A lone glutamate sits partway along the target's exposed helix, an acid with valine, leucine and isoleucine as close neighbours. Any binder lying across this site has to cover the greasy surface and also settle with that charge.

The target was the DUF6894 domain-containing protein from Rhizobiaceae, and the binder was a minibinder of 89 residues. All structures and outcomes here were computed, not measured, so real binding could differ from what the models predict.

Target sequence: MPHFYFNLVDHEGFSGGEEAYAFPDVATALVEAEIVLAEMALDGLPQGPLGRLEVEVLDEARVCVGKVSLELRRQIFP

Starting binder sequence: MKRRRGFSLEIERVGPGIWRITSTVVDDDDNIELILTDTLPTDDPDIIKEVVLNQSRIFLLLAGIFLGDDDDAVDEFRELRRESRRRLQ

Modelled complex:
Amino acid sequence: MPHFYFNLVDHEGFSGGEEAYAFPDVATALVEAEIVLAEMALDGLPQGPLGRLEVEVLDEARVCVGKVSLELRRQIFP
Amino acid sequence: MKRRRGFSLEIERVGPGIWRITSTVVDDDDNIELILTDTLPTDDPDIIKEVVLNQSRIFLLLAGIFLGDDDDAVDEFRELRRESRRRLQ
Repeated sequence: MPHFYFNLVDHEGFSGGEEAYAFPDVATALVEAEIVLAEMALDGLPQGPLGRLEVEVLDEARVCVGKVSLELRRQIFP
Repeated sequence: MKRRRGFSLEIERVGPGIWRITSTVVDDDDNIELILTDTLPTDDPDIIKEVVLNQSRIFLLLAGIFLGDDDDAVDEFRELRRESRRRLQ
């Protein structure tokens, strides 16, 4: 069963990526990454600017095989 | 009093065997833009469809939370988290 690493990225840096998790395929791992990304955003509410959140999915060789990102922009332009 | 929002979903091939799925919501009243992007290294249409459907569900929940007009979205999202068996540390 393939294993994947999940690197969590926000405006302050990187975290996670130390444990591998088993999923049937990349699509299933990416769905989990979407859920993890949303959890990061939810745990950050009601914080200030979220900036950009990202979850990178890596295979056993530490090669990035998918990426999920969330961005919140507040645009106050005349 | 209804809020005005523009929702869009883009599914594009950005390279050989690489697809990008982008959901965007713009709330004109608050000048807020929320963008969720997945990049997928696959040409399998069944995998692409599965990811698109899950991204759409998650994105609508996030939009409800961040734009503040769906009080149930936080609870629904926490239920989704329990189902997913989150394992990241």

The glutamate is Glu34 of the target. In the starting model, the binder's third strand ran beside a target strand, with backbone hydrogen bonds from Asn31, Glu33, Ile35, Thr37 and Thr39 to target residues Gln75, Arg73, Glu71, Ser69 and Lys67. The binder's two helices covered the target helix, mostly with hydrophobic side chains. That was the first working design.

The first design carried L62F/L88F, one substitution in each binder helix, and was predicted to bind worse. Phe62 kept Leu62's contacts with target Ala38 and Leu70. Phe88 reached target Phe23, Pro24 and Thr28, where Leu88 had made no steady contact. Meanwhile, the backbone of binder Gln55 lost its hydrogen bond to Glu34. That loss may have outweighed the new aromatic contacts, but the pair cannot be separated. The working design was unchanged.

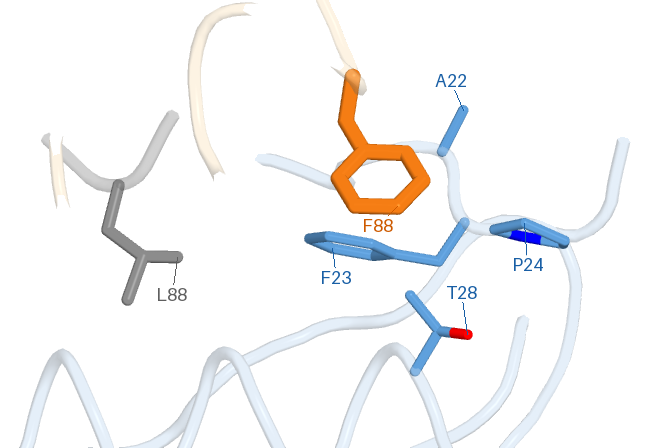
L88F beside target Ala22, Phe23, Pro24 and Thr28, with the old side chain in gray, the new one in orange and target residues in blue. Each close-up shows one of several predicted models, with close polar atoms joined by dashes; the text follows the consensus of the predictions, so the two can differ.

Next came D38S, on the binder's third strand, and the modelled interface improved. Asp38 had lain against Glu34 and Val68 of the target, placing two negative charges close together. Ser38 formed a hydrogen bond with Glu34 instead. Relief from charge repulsion is the likely reason. D38S was carried forward.

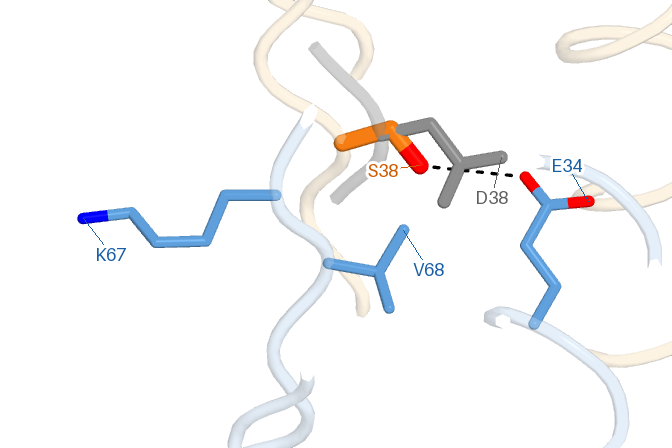
D38S beside target Glu34, Lys67 and Val68.

L34K/S84N, on the strand and second helix, was predicted to weaken binding. Leu34 had rested on target Leu70 and Leu72; Lys34 kept only Leu72. Asn84 retained the hydrogen bond with target Glu32 and added contacts with Val31 and Ile35. A charged lysine probably suits that leucine patch poorly, although the two substitutions were not tested apart. The working design still differed from the start only by D38S.

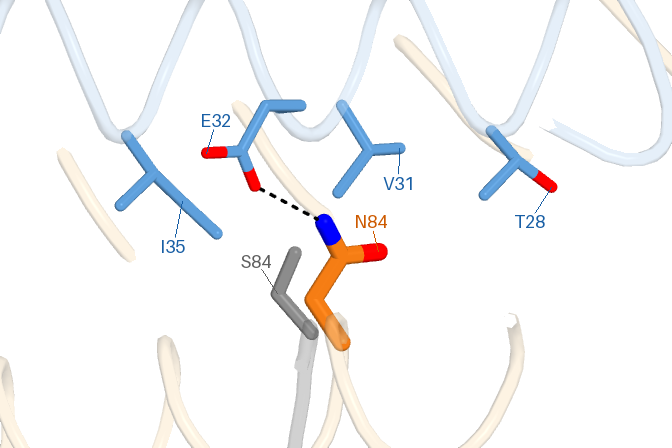
S84N beside target Thr28, Val31, Glu32 and Ile35.

E33Q/R85G was predicted to be neutral. On the strand, Glu33 had paired its charge with target Arg73 and hydrogen-bonded to Gln75. Gln33 lost both interactions but kept the backbone hydrogen bond with Arg73. Position 85, on the second helix, had no steady target contact before or after. The backbone pairing may have been enough to hold this edge in place. Neither substitution was kept.

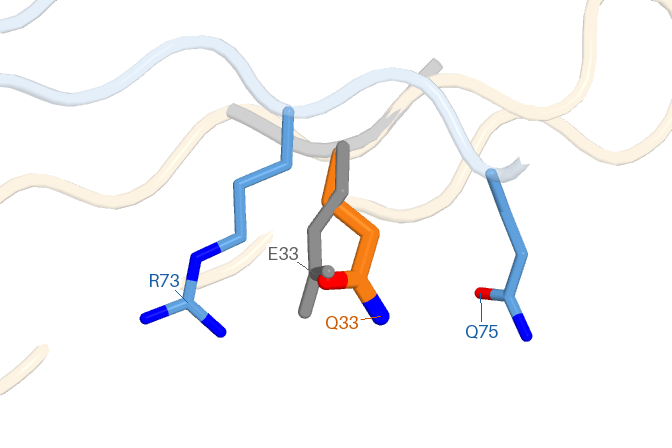
E33Q beside target Arg73 and Gln75.

With F66Q/R87K, predicted binding was again essentially unchanged. Phe66, on the first helix, had covered target Ala41 and Leu45; the smaller, polar Gln66 made only slight contact with Ala41. On the second helix, Lys87 lost Arg87's hydrogen bond with Thr28, while nearby Leu88 gained contact with that same threonine. That gain may have offset part of the loss. The working design stayed put.

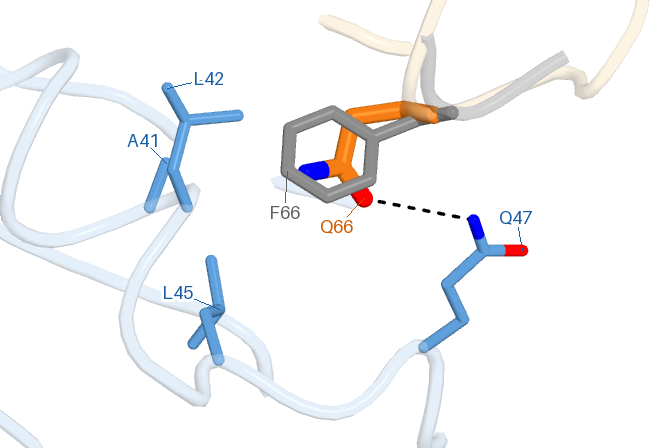
F66Q beside target Ala41, Leu42, Leu45 and Gln47.

I32E, tested alone on the strand, was predicted to be neutral. Ile32 had touched target Leu72 and Arg74. Glu32 gave up that hydrophobic contact for a salt bridge with Arg74, and the two effects plausibly balanced. It was not carried forward.

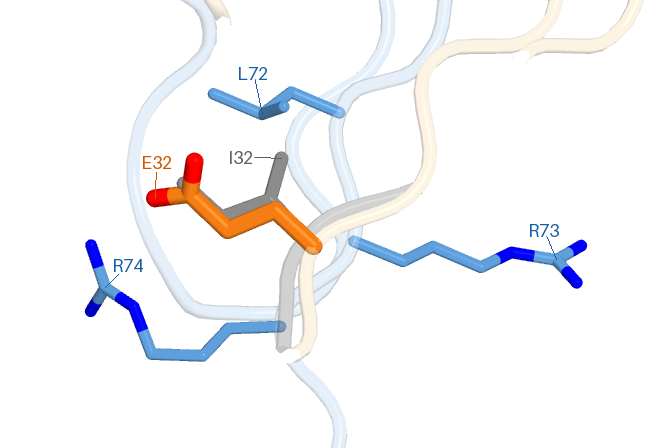
I32E beside target Leu72, Arg73 and Arg74.

I35F/T39W put two aromatics on the strand, and the prediction did not move. Phe35 kept the backbone hydrogen bond with target Glu71 and the contact with Arg73, and also lay against Glu71. Trp39 kept its backbone bond with Lys67 and added side-chain contact there. These larger surfaces met charged residues rather than a greasy pocket, which may be why they brought no clear gain. The working design was retained.

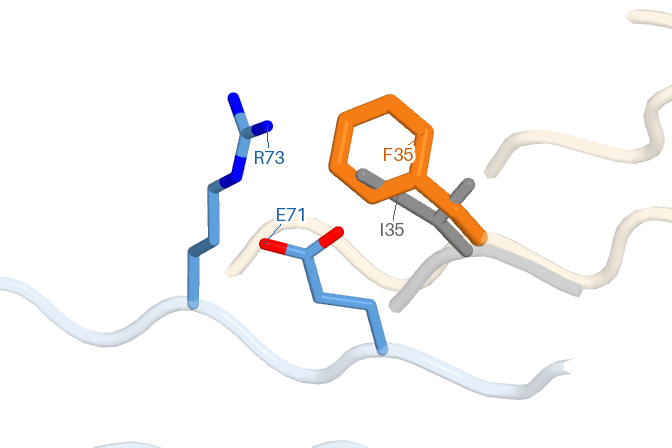
I35F beside target Glu71 and Arg73.

I35Y/L80Y was likewise predicted to be neutral. Tyr35 touched Glu71 and Arg73 much as Phe35 had, and Tyr80, on the second helix, preserved Leu80's contact with target Ile35. Elsewhere, Asn54 and Ser84 lost hydrogen bonds with Glu34 and Glu32, while Val51 gained contact with Ala27. These mixed changes offer no single explanation, and the working design remained as before.

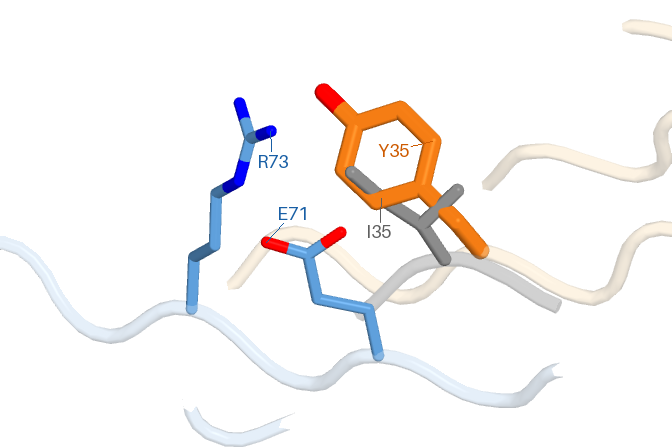
I35Y beside target Glu71 and Arg73.

I32E returned, now paired with a second-helix substitution, as I32E/R81L. This design was predicted to bind better. Glu32 again formed its salt bridge with Arg74. Arg81 had paired with target Glu39; Leu81 gave up that salt bridge but lay against Ile35, Ala38 and Glu39. Since I32E alone had been neutral on the same background, the gain points to R81L, or to the two together. A hydrophobic side chain probably suits Ile35 and Ala38 better. Both substitutions joined D38S in the working design.

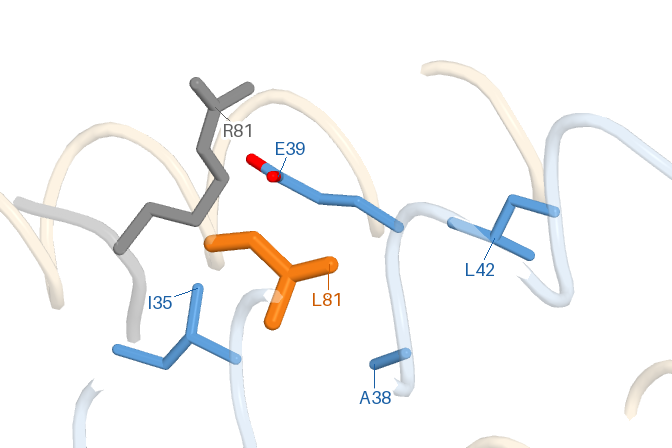
R81L beside target Ile35, Ala38, Glu39 and Leu42.

L36M/F77L, on the strand and second helix, was predicted to strengthen binding. Leu36 had touched only target Leu70, whereas Met36 reached Glu34, Leu37 and Leu70. Leu77 kept the contact with target Leu42 that binder Phe77 had made. Methionine's longer, flexible side chain may explain the wider contact, but the pair was never split, so neither can claim the credit. Both were carried forward.

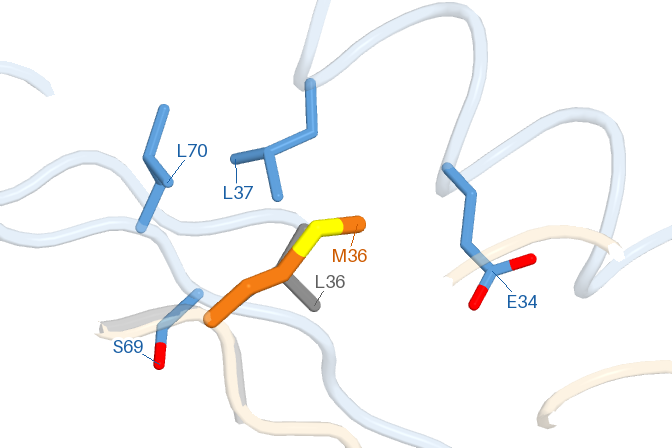
L36M beside target Glu34, Leu37, Ser69 and Leu70.

F66Y, alone on the first helix, was predicted to be neutral. Phe66 had been touching target Ala41, Leu45 and Leu50. Tyr66 kept Leu45 and made a side-chain hydrogen bond to the backbone of Ala41. The added polar contact may have compensated for lost hydrophobic contact. Phe66 stayed in the working design.

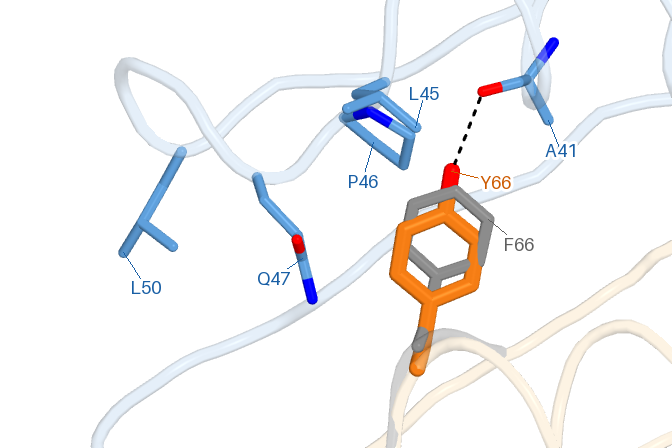
F66Y beside target Ala41, Leu45, Pro46, Gln47 and Leu50.

I35R, also tested alone, left predicted binding about the same. Arg35 lost Ile35's side-chain contact with target Arg73, and neighbouring Glu33 lost its salt bridge with that arginine. The backbone hydrogen bond with Glu71 survived, which may have limited the damage despite two positive charges in the area. Ile35 was retained.

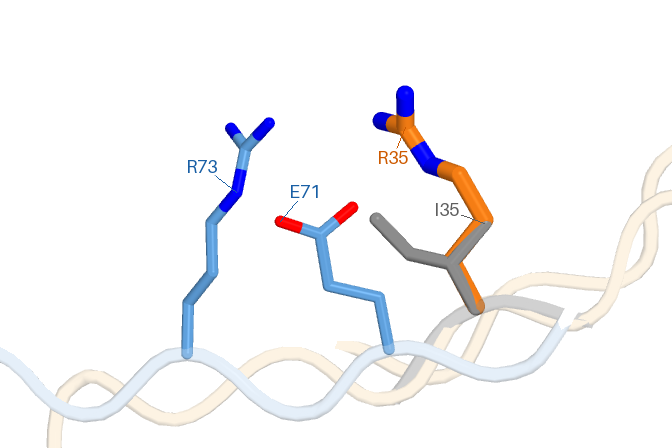
I35R beside target Glu71 and Arg73.

N54A/F66L, both on the first helix, was predicted to be neutral. Asn54 had touched target Val31 and hydrogen-bonded with Glu34; the smaller Ala54 kept only Val31. Leu66 held on to Leu45 but lost Ala41 and Leu50. The contacts alone do not explain why these losses cost so little. The working design was unchanged.

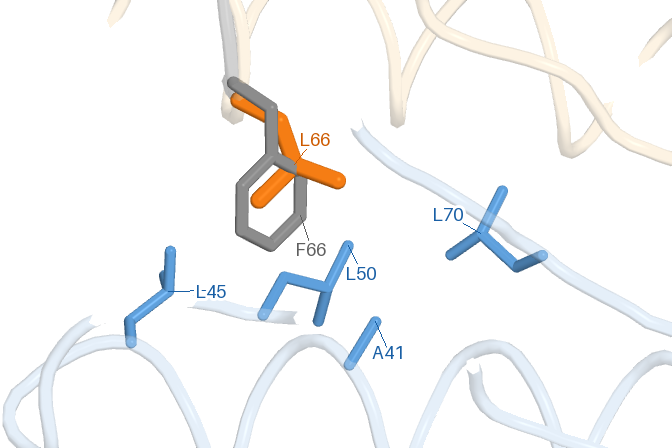
F66L, from the design with N54A, beside target Ala41, Leu45, Leu50 and Leu70.

E50Q/F66L, again on the first helix, was also predicted to make no real difference. Gln50 kept Glu50's contact with target Val31 but lost Ala27. This time Leu66 settled against Pro49 instead of Ala41, Leu45 and Leu50. Its different resting place suggests a permissive edge of the interface. Neither substitution was adopted.

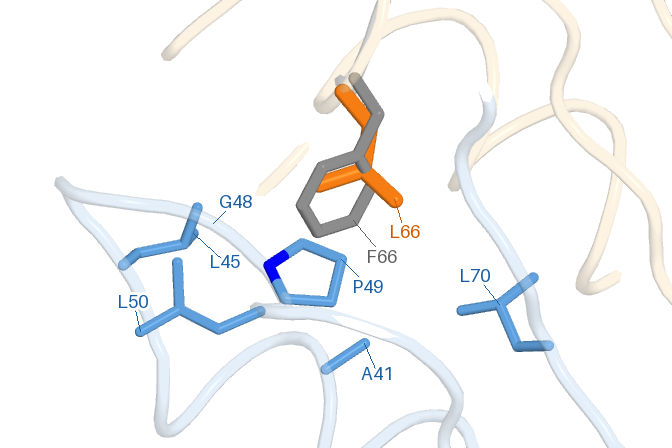
F66L, from the design with E50Q, beside target Ala41, Leu45, Gly48, Pro49, Leu50 and Leu70.

M36F/V51M, on the strand and first helix, was predicted to impair binding. Phe36 touched the same target residues as Met36: Glu34, Leu37 and Leu70. Met51 kept Leu30 and added Val31, although binder Leu40 lost its own contact with Leu30. The listed contacts do not account for the decline, nor show which substitution caused it. Met36 and Val51 remained.

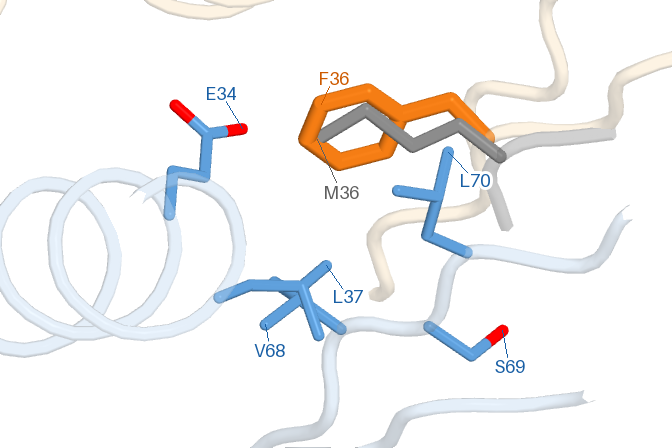
M36F beside target Glu34, Leu37, Val68, Ser69 and Leu70.

S38E/L81Q was predicted to be strongly deleterious. On the strand, Glu38 replaced serine's hydrogen bond with a negative charge close to Glu34. On the second helix, Gln81 kept Ile35 and touched Glu39 but lost Ala38. Ser84 and Arg85 also lost contact with Ile35, and Leu88 with Val31. Charge repulsion and a polar side chain on a greasy patch are both plausible causes, but their shares are unknown. The design was rejected.

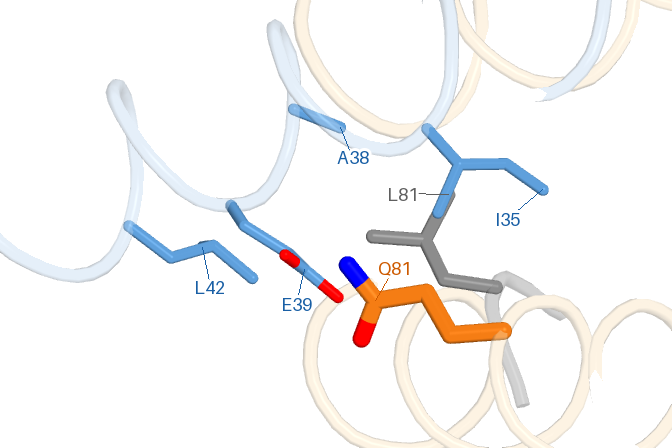
L81Q beside target Ile35, Ala38, Glu39 and Leu42.

The best design was therefore the one carrying D38S, I32E, R81L, L36M and F77L, predicted to bind far better than the start.

Final binder sequence: MKRRRGFSLEIERVGPGIWRITSTVVDDDDNEELIMTSTLPTDDPDIIKEVVLNQSRIFLLLAGIFLGDDDDAVDELRELLRESRRRLQ

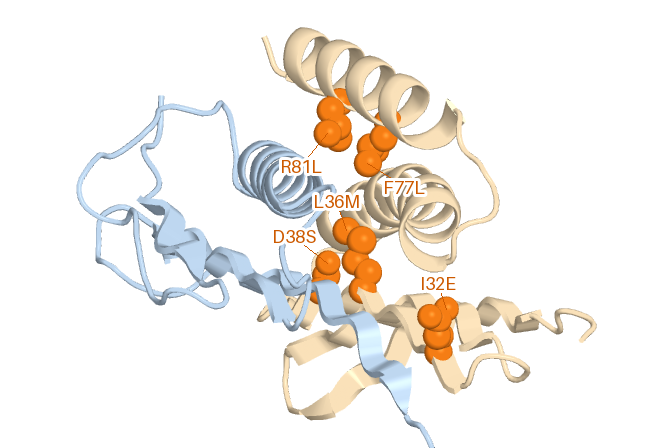
The whole final complex, with the target in pale blue, the binder in pale orange and the side chains that differ from the start as orange spheres.

What do the predictions favor against this target? First, a strand that pairs with target residues 67 to 75: those backbone hydrogen bonds persisted through every side-chain change at binder positions 33, 35 and 39. Beside Glu34, they favor a small, uncharged polar residue such as Ser38. Aspartate there was worse, and glutamate appeared in the poorest design, though alongside L81Q.

Over Ile35 and Ala38, they favor a hydrophobic side chain such as Leu81. Leu34 seems best left greasy against Leu70 and Leu72, and Met36 looks suitable near Leu37 and Leu70; both lessons rest on paired substitutions. Glu32 can pair with Arg74, but showed no benefit by itself.

Positions 35 and 66 look forgiving: side chains of quite different character were predicted to be neutral at each. The main things to avoid are acids facing Glu34 and, more tentatively, polar or charged groups set into the leucine and isoleucine patches. Extra contacts alone are a poor guide, since Phe88 gained several in a design predicted to bind worse.